The target was a bacterial DUF4242 domain-containing protein: MPRFIIERNIPQAGDWSDEEADDVTAKSEEVLANLPDVQWQLSYVVDDKLYCVYDAPDAESVNEHARRGGFPADKVSEVRRIIDPTSGGR

The starting binder was a nanobody, numbered sequentially along its chain: QWQLVESGGGLVQAGGSLRLSCTASGFTSITYLTAWYRQTAGNEREWVAFILGGGFTKYAKSVKGRFTISRDNAKNTVYLQMNSLKPEDTAVYYCATKAREPGEIDDYYYWGQGTPVTVSS

Predicted structure:
């Protein structure tokens, strides 16, 4: 299944309280309950931006989650390859 | 076509209140994020508050407890209720909304023209 990274520009996201982060999480899970082909892996929250990682059939499915949840999707990128310290050769 | 119109600005004495409105036309229904910014001459725009399409809100520390952002989906309007106004709240207030053009995969920002607010001592 393809993987996508979604950038969401949200002012002051890095200053979220635990309660605010929980509220955002709950809204996302509520929407995902009706989108079985869209799988949320994780989100990185930085100062004014989220980097969200989803597995989905296509970018349109990722955008449908954003539309139903009322989440911005400033840039949607399909992951073409994953590399890590173990992928290098000798 | 998307258009944003701010209204409700004006002159008010310190301690007073104003309600700003940001009305969207073009019939894209619920937007993904609507935010208020403000700007004084010679400075960058300062973020004030936002509301997500799902109803989550957040405020800059300088206005928390005094300003309230809300949305009326039937009118395609986002409000900024500004209470206990101070002279330092004097600025031009802009609304900005994220929406997606047909056929695009990324959101696009739309900005209003601004509504001036003056708070006198």
């Amino acid at each position: 299944m393809p993987r996508f990274i979604i950038e969401r520009n949200i002012p002051q996201a890095g200053d979220w309280s635990d309660e605010e982060a929980d509220d955002v999480t709950a809204k996302s899970e509520e929407v995902l309950a009706n989108l079985p082909d869209v799988q949320w892996q994780l989100s990185y929250v930085v100062d004014d931006k989220l980097y969200c990682v989803y597995d989905a059939p296509d970018a349109e499915s990722v955008n449908e989650h954003a539309r139903r949840g009322g989440f911005p999707a400033d840039k949607v990128s399909e992951v073409r390859r994953i590399i890590d310290p173990t992928s290098g050769g000798r | 076509q998307w258009q944003l119109v701010e209204s409700g600005g004006g002159l008010v004495q310190a301690g007073g209140s104003l309600r700003l409105s940001c009305t969207a036309s073009g019939f894209t229904s619920i937007t993904y994020l609507t935010a208020w910014y403000r700007q004084t001459a010679g400075n960058e725009r300062e973020w004030v508050a936002f509301i997500l399409g799902g109803g989550f809100t957040k405020y800059a520390k300088s206005v928390k407890g005094r300003f309230t952002i809300s949305r009326d989906n039937a009118k395609n309007t986002v409000y900024l209720q500004m209470n206990s106004l101070k002279p330092e709240d004097t600025a031009v207030y802009y609304c900005a909304t994220k929406a997606r053009e047909p056929g695009e995969i990324d959101d696009y920002y739309y900005w209003g023209q601004g509504t001036p607010v003056t708070v006198s001592s």

Every structure and outcome here is a computed prediction, and none was measured at the bench.

We began with Gly53Leu in the binder's CDR2, where the glycine backbone formed a hydrogen bond with the backbone of target Gly70. Predicted affinity fell sharply relative to the starting design, which remained the current lead. The mutant could not be placed reliably on the target. Such a close backbone approach probably left little room for leucine, or required a loop shape that suits glycine.

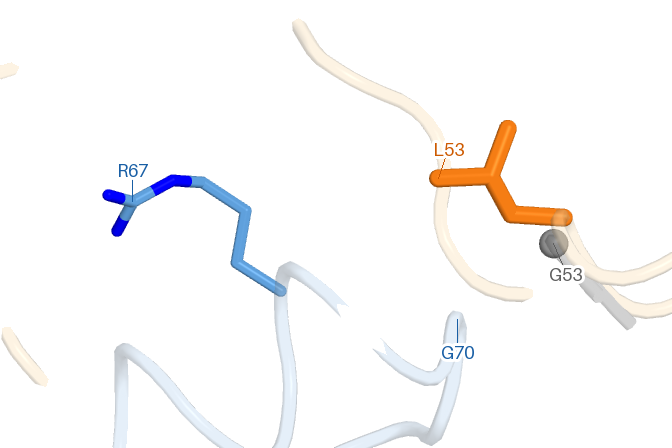
Gly53Leu is shown near target Arg67 and Gly70, with the old residue in gray, the new one in orange and the target's residues in blue. Throughout, dashed lines are the polar contacts of just the one model drawn; some don't hold up in repeat predictions, and the text doesn't count them.

Next came Tyr32Ser in CDR1, where the tyrosine lay against target Ala66, Arg67, Gly70, Phe71 and Pro72. With this mutation the complex was expected to form more readily, and the variant became the current lead. Serine touched only Pro72. The ring may have crowded this spot, so a long list of contacts need not mean a comfortable fit.

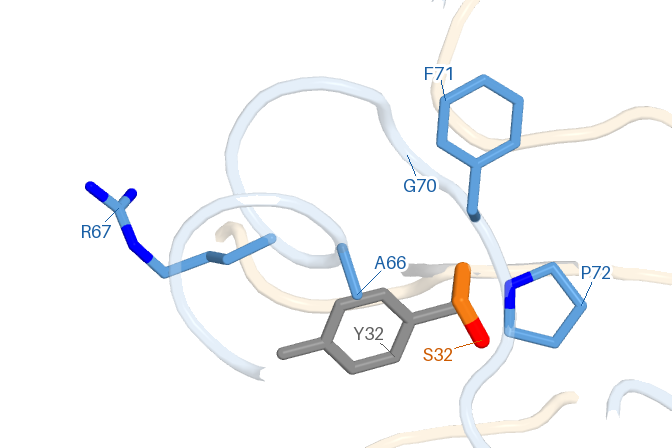
Tyr32Ser is shown with target Ala66, Arg67, Gly70, Phe71 and Pro72.

Lys58Arg changed a CDR2 lysine that rested on target Trp16 and formed a salt bridge with Glu20. According to the prediction, it made the binder worse at holding the target, so lysine stayed. Arginine kept both interactions and also pressed against Glu20, so the contacts did not explain the loss.

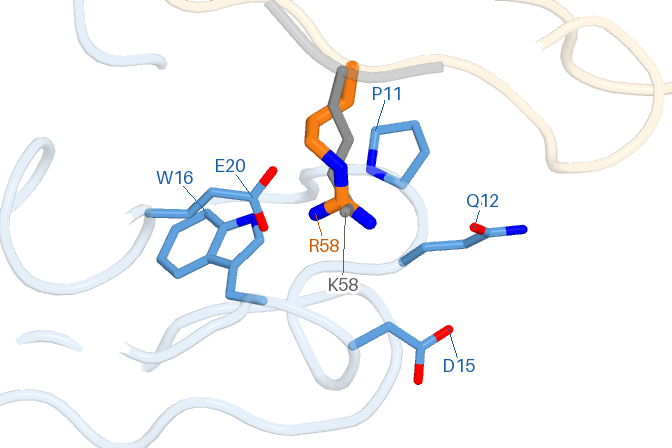
Lys58Arg is shown with target Gln12, Asp15, Trp16 and Glu20.

In CDR3, Asp107Asn altered a residue that touched target Pro72 and Ala73, hydrogen-bonded to the Ala73 backbone, and sat near the like charge of target Asp74. Computed affinity dropped far below that of the current lead, and the mutation was discarded. No dependable binding arrangement emerged. Removing a repulsion might have looked attractive, but the carboxylate may have mattered more as a hydrogen-bond acceptor or as a support for the loop.

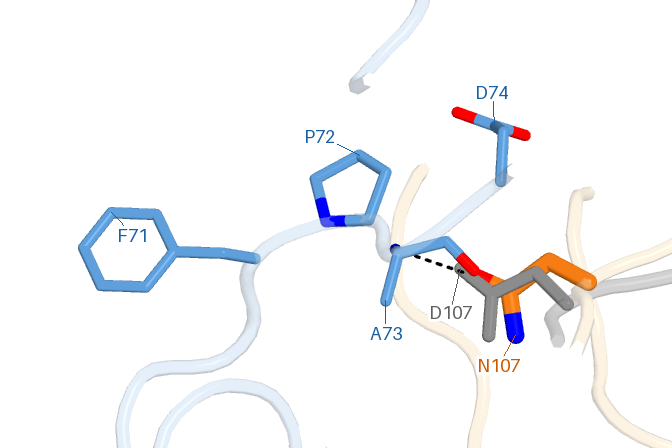
Asp107Asn is shown with target Phe71, Pro72, Ala73 and Asp74.

The following round tried Gly54Phe in CDR2, where glycine only grazed target Lys27, Gly69 and Gly70. The complex was predicted to form more readily, and the mutation joined Ser32 in the current lead. The new ring settled against target Val24, Lys27, Gly69 and Phe71. It probably covered a largely nonpolar patch, including the hydrocarbon stretch of the lysine, that glycine had left open.

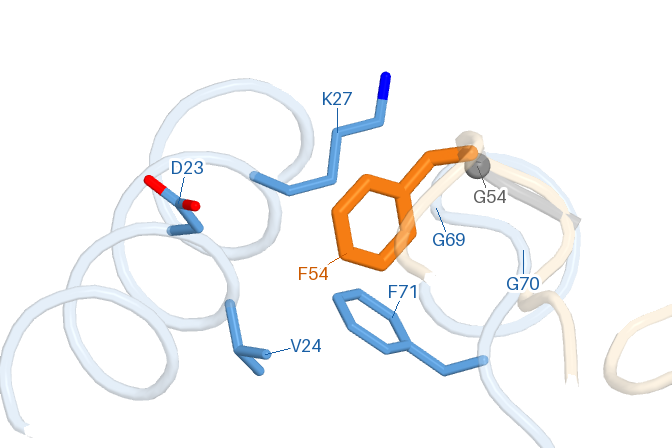
Gly54Phe is shown with target Val24, Lys27, Gly69 and Phe71.

Leu52Gly removed a nearby side chain that made only glancing contact with target Gly70 and Pro72. The prediction made this binder far worse at holding the target, and leucine was retained. The modelled complex was too uncertain to reveal new contacts. Leucine may have braced CDR2, whereas another glycine beside the binder's Gly53 could have left the loop too flexible.

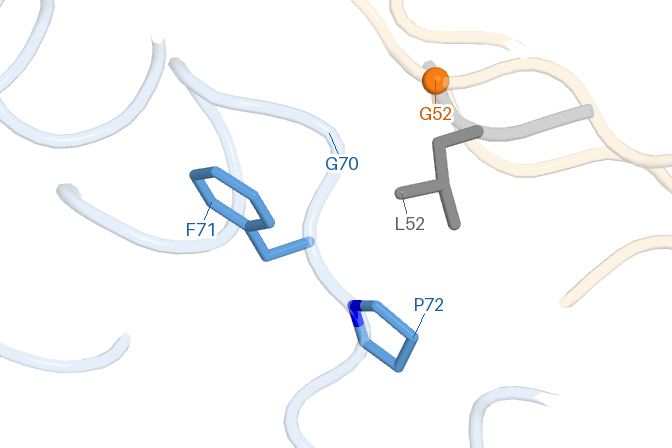
Leu52Gly is shown with target Gly70, Phe71 and Pro72.

Tyr109Leu changed a CDR3 residue with no consistent contact with the target. Predicted affinity increased relative to the current lead, and the mutation was carried forward. Leucine made no lasting contact either, so the interface offered no explanation, although an indirect effect on the position of CDR3 was possible.

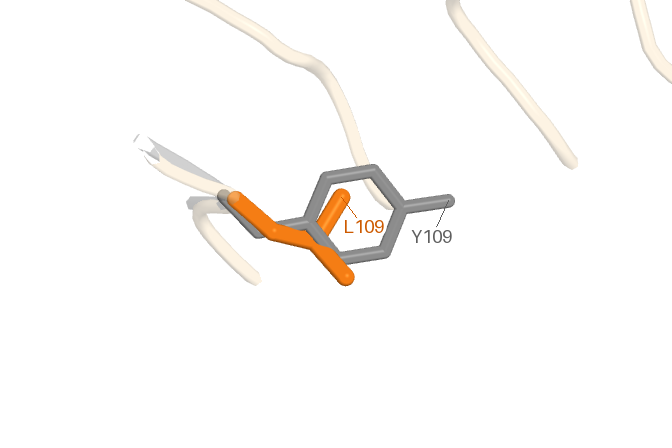
Tyr109Leu is shown with no target residue close enough to be drawn.

Then came Ile105Leu in CDR3, where isoleucine leaned on target Ala59 and Val76 while its backbone hydrogen-bonded to Asn63. The complex was expected to form about as readily as before, and the lead kept isoleucine. Leucine preserved the Ala59 contact and the hydrogen bond but lost Val76, suggesting that this particular contact contributed little.

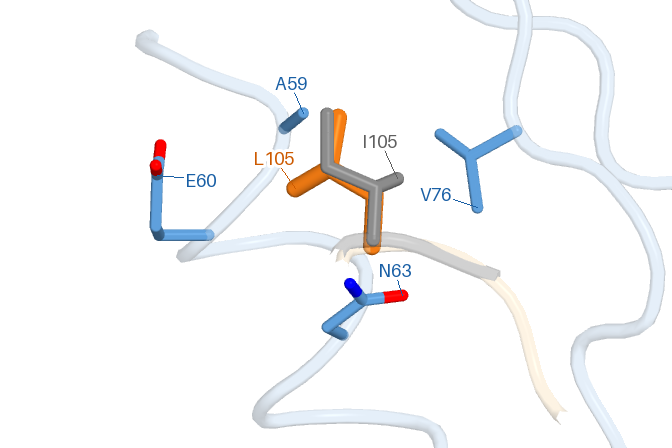
Ile105Leu is shown with target Ala59, Glu60, Asn63 and Val76.

Lys58Arg returned on a lead now carrying Phe54 and Leu109, with the lysine still against target Trp16 and paired with Glu20. According to the prediction, the binder again held the target less well, and lysine remained. Arginine kept the salt bridge but this time lost Trp16. Since the earlier variant had declined without that loss, a poorer fit of arginine's broad tip was a more plausible common cause.

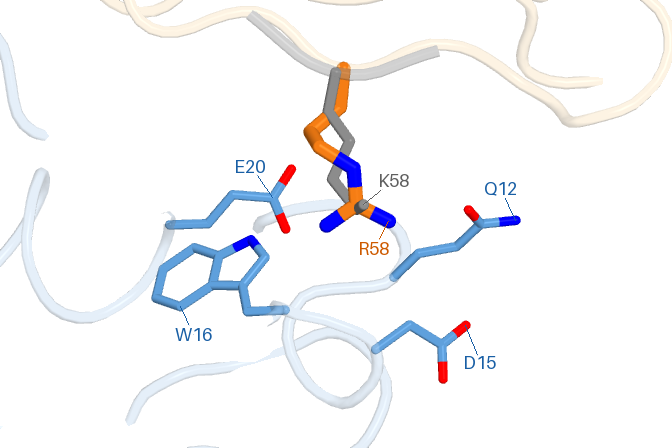
Lys58Arg is shown beside target Gln12, Asp15, Trp16 and Glu20.

Asp106Leu replaced a CDR3 aspartate that touched target Asp74 and Lys75 and hydrogen-bonded to the Val76 backbone. Modelled affinity decreased, and the current lead stood. Leucine touched Lys75 and Val76 without that bond. Among other shifts, binder Ile105 lost its hydrogen bond to target Asn63, while binder Arg100 gained one. This target strand seemed to need a polar partner to keep CDR3 aligned.

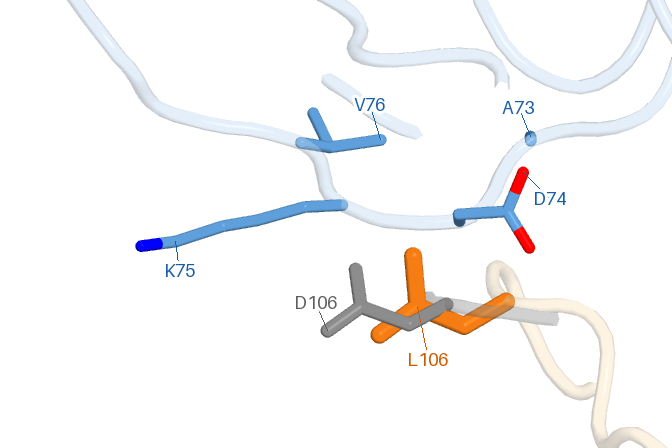
Asp106Leu is shown with target Ala73, Asp74, Lys75 and Val76.

In CDR1, Ile30Thr changed a residue that just brushed target Arg67. The complex was predicted to form about as readily, so the lead was unchanged. Threonine made equally faint contact, and the position was probably too peripheral for a smaller, more polar side chain to matter.

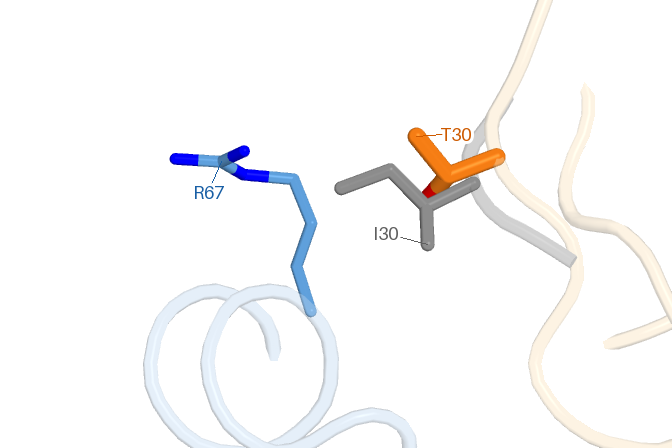
Ile30Thr is shown with target Arg67.

Ile30Glu then put a negative charge in place of the same isoleucine, at the fringe of target Arg67. In the prediction, the binder was no better or worse at holding the target, and isoleucine stayed. Glutamate scarcely reached the arginine and formed no salt bridge. Merely having an opposite charge nearby was apparently not enough.

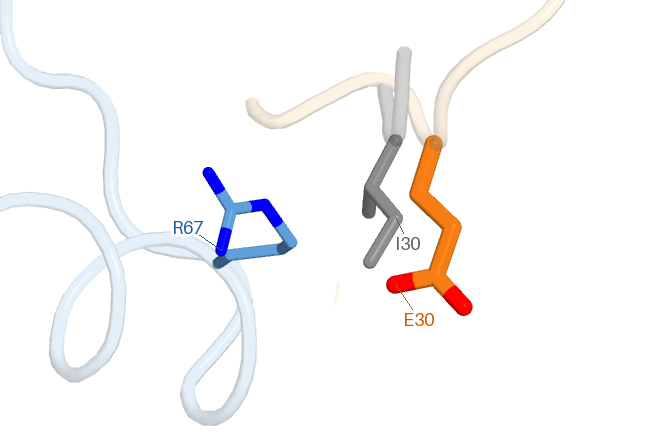
Ile30Glu is shown with target Arg67.

Phe54Tyr added a hydroxyl to the CDR2 ring, which at this stage lay against target Val24, Lys27 and Phe71. Predicted affinity rose, and this variant became the current lead. Tyrosine touched Lys27, Gly69 and Phe71, with no new hydrogen bond apparent. Its polar tip may have suited a partly exposed site while the ring preserved the packing.

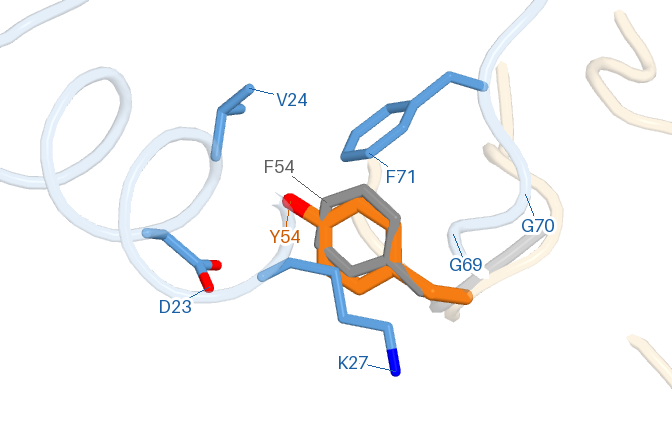
Phe54Tyr is shown with target Val24, Lys27, Gly69 and Phe71.

The next round brought Lys98His in CDR3, where lysine hydrogen-bonded to the backbone of target Asn9 and formed a salt bridge with Asp74. The complex was expected to form about as readily, and lysine was kept. Histidine touched target Pro72 and hydrogen-bonded to Asp74. Neighboring contacts shifted too, with binder Ser32 trading its packing for a hydrogen bond to the backbone of target Phe71. The gains and losses may have cancelled.

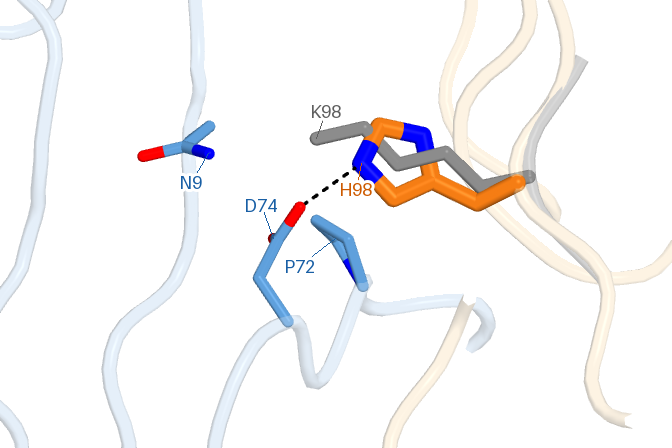
Lys98His is shown with target Asn9, Pro72 and Asp74.

Tyr54Thr exchanged the ring that met target Lys27, Gly69 and Phe71 for a short, branched side chain. According to the prediction, the binder became much worse at holding the target, so tyrosine remained. Threonine touched Lys27, Gly70 and Phe71, while binder Leu33 lost contact with target Pro72. A hydroxyl apparently could not substitute for the broad aromatic surface.

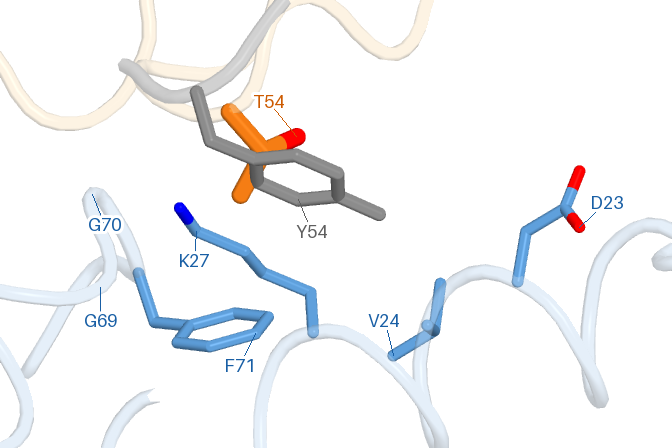
Tyr54Thr is shown with target Lys27, Gly69, Gly70 and Phe71.

Phe56Lys changed a CDR2 ring nestled against target Trp16, Glu20, Asp23 and Val24. Computed affinity decreased relative to the current lead, which kept phenylalanine. Lysine still touched Glu20 and gained a salt bridge with Asp23, but lost Trp16 and Val24. The charge pair probably failed to repay the loss of nonpolar packing.

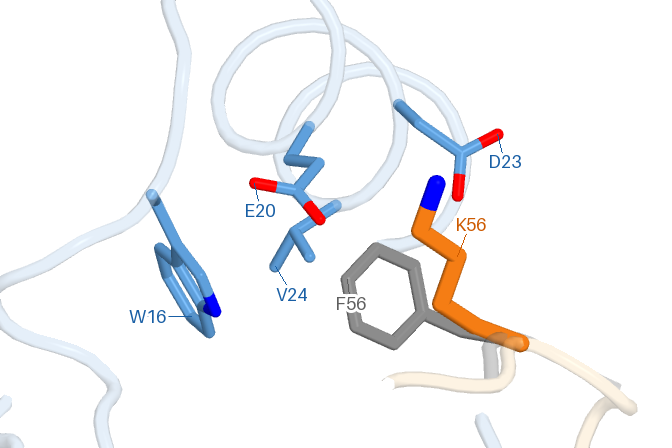
Phe56Lys is shown with target Trp16, Glu20, Asp23 and Val24.

Ser32Leu revisited CDR1, where serine now rested against target Phe71 and Pro72. The complex was predicted to form far less readily, and serine stayed. Leucine kept both contacts and added target Gly70. As with tyrosine, the larger residue touched more and fared worse, which suggested that space here was limited.

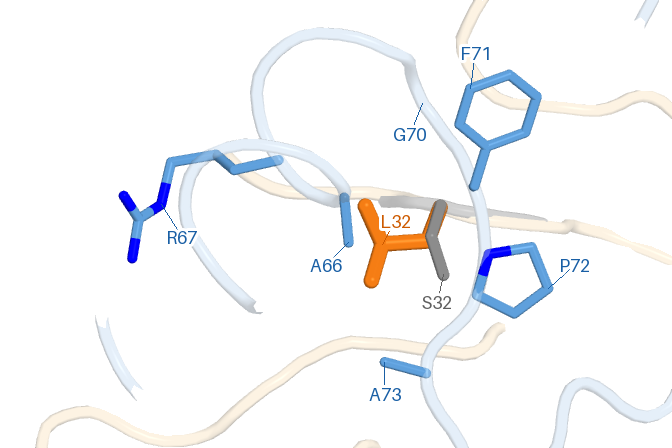
Ser32Leu is shown with target Gly70, Phe71 and Pro72 and their neighbors.

The best design overall carried Tyr32Ser, Gly54Tyr and Tyr109Leu. It was predicted to bind far better than the starting nanobody, with a confidently modelled interface.

Its sequence was: QWQLVESGGGLVQAGGSLRLSCTASGFTSITSLTAWYRQTAGNEREWVAFILGYGFTKYAKSVKGRFTISRDNAKNTVYLQMNSLKPEDTAVYYCATKAREPGEIDDYLYWGQGTPVTVSS

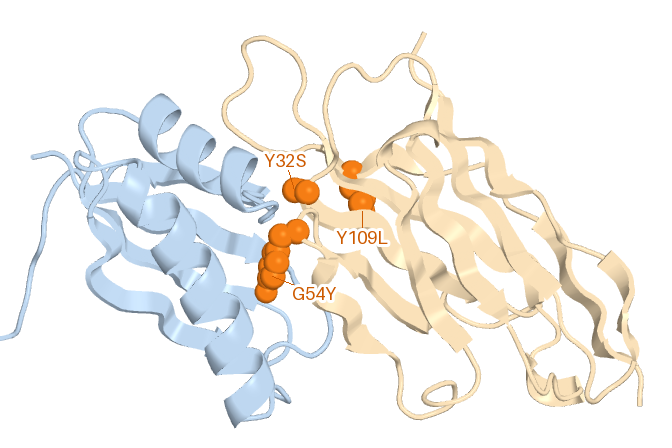
The whole final complex is shown with the target in pale blue, the binder in pale orange and the side chains that differ from the start as orange spheres.

So what did this target want from a binder? In CDR2, the predictions favored aromatic rings: tyrosine at 54 against target Lys27 and Phe71, and phenylalanine at 56 against target Trp16 and Val24. They also favored keeping Leu52 and Gly53, with lysine at 58 to pair with target Glu20. In CDR1, a small serine at 32 suited the surface around target Pro72. In CDR3, aspartates at 106 and 107 were preferred along the target's backbone, as was leucine at 109, for reasons the contacts did not reveal. Binder Leu33, Trp47, Phe50 and Arg100 also lined the interface but were never varied, while positions 30, 98 and 105 tolerated the mutations tried.

The predictions argued against bulk at binder positions 32 and 53, stripping the side chain from 52, arginine at 58, and giving up either of the two rings or the two aspartates, even in exchange for a new salt bridge or relief from a like charge.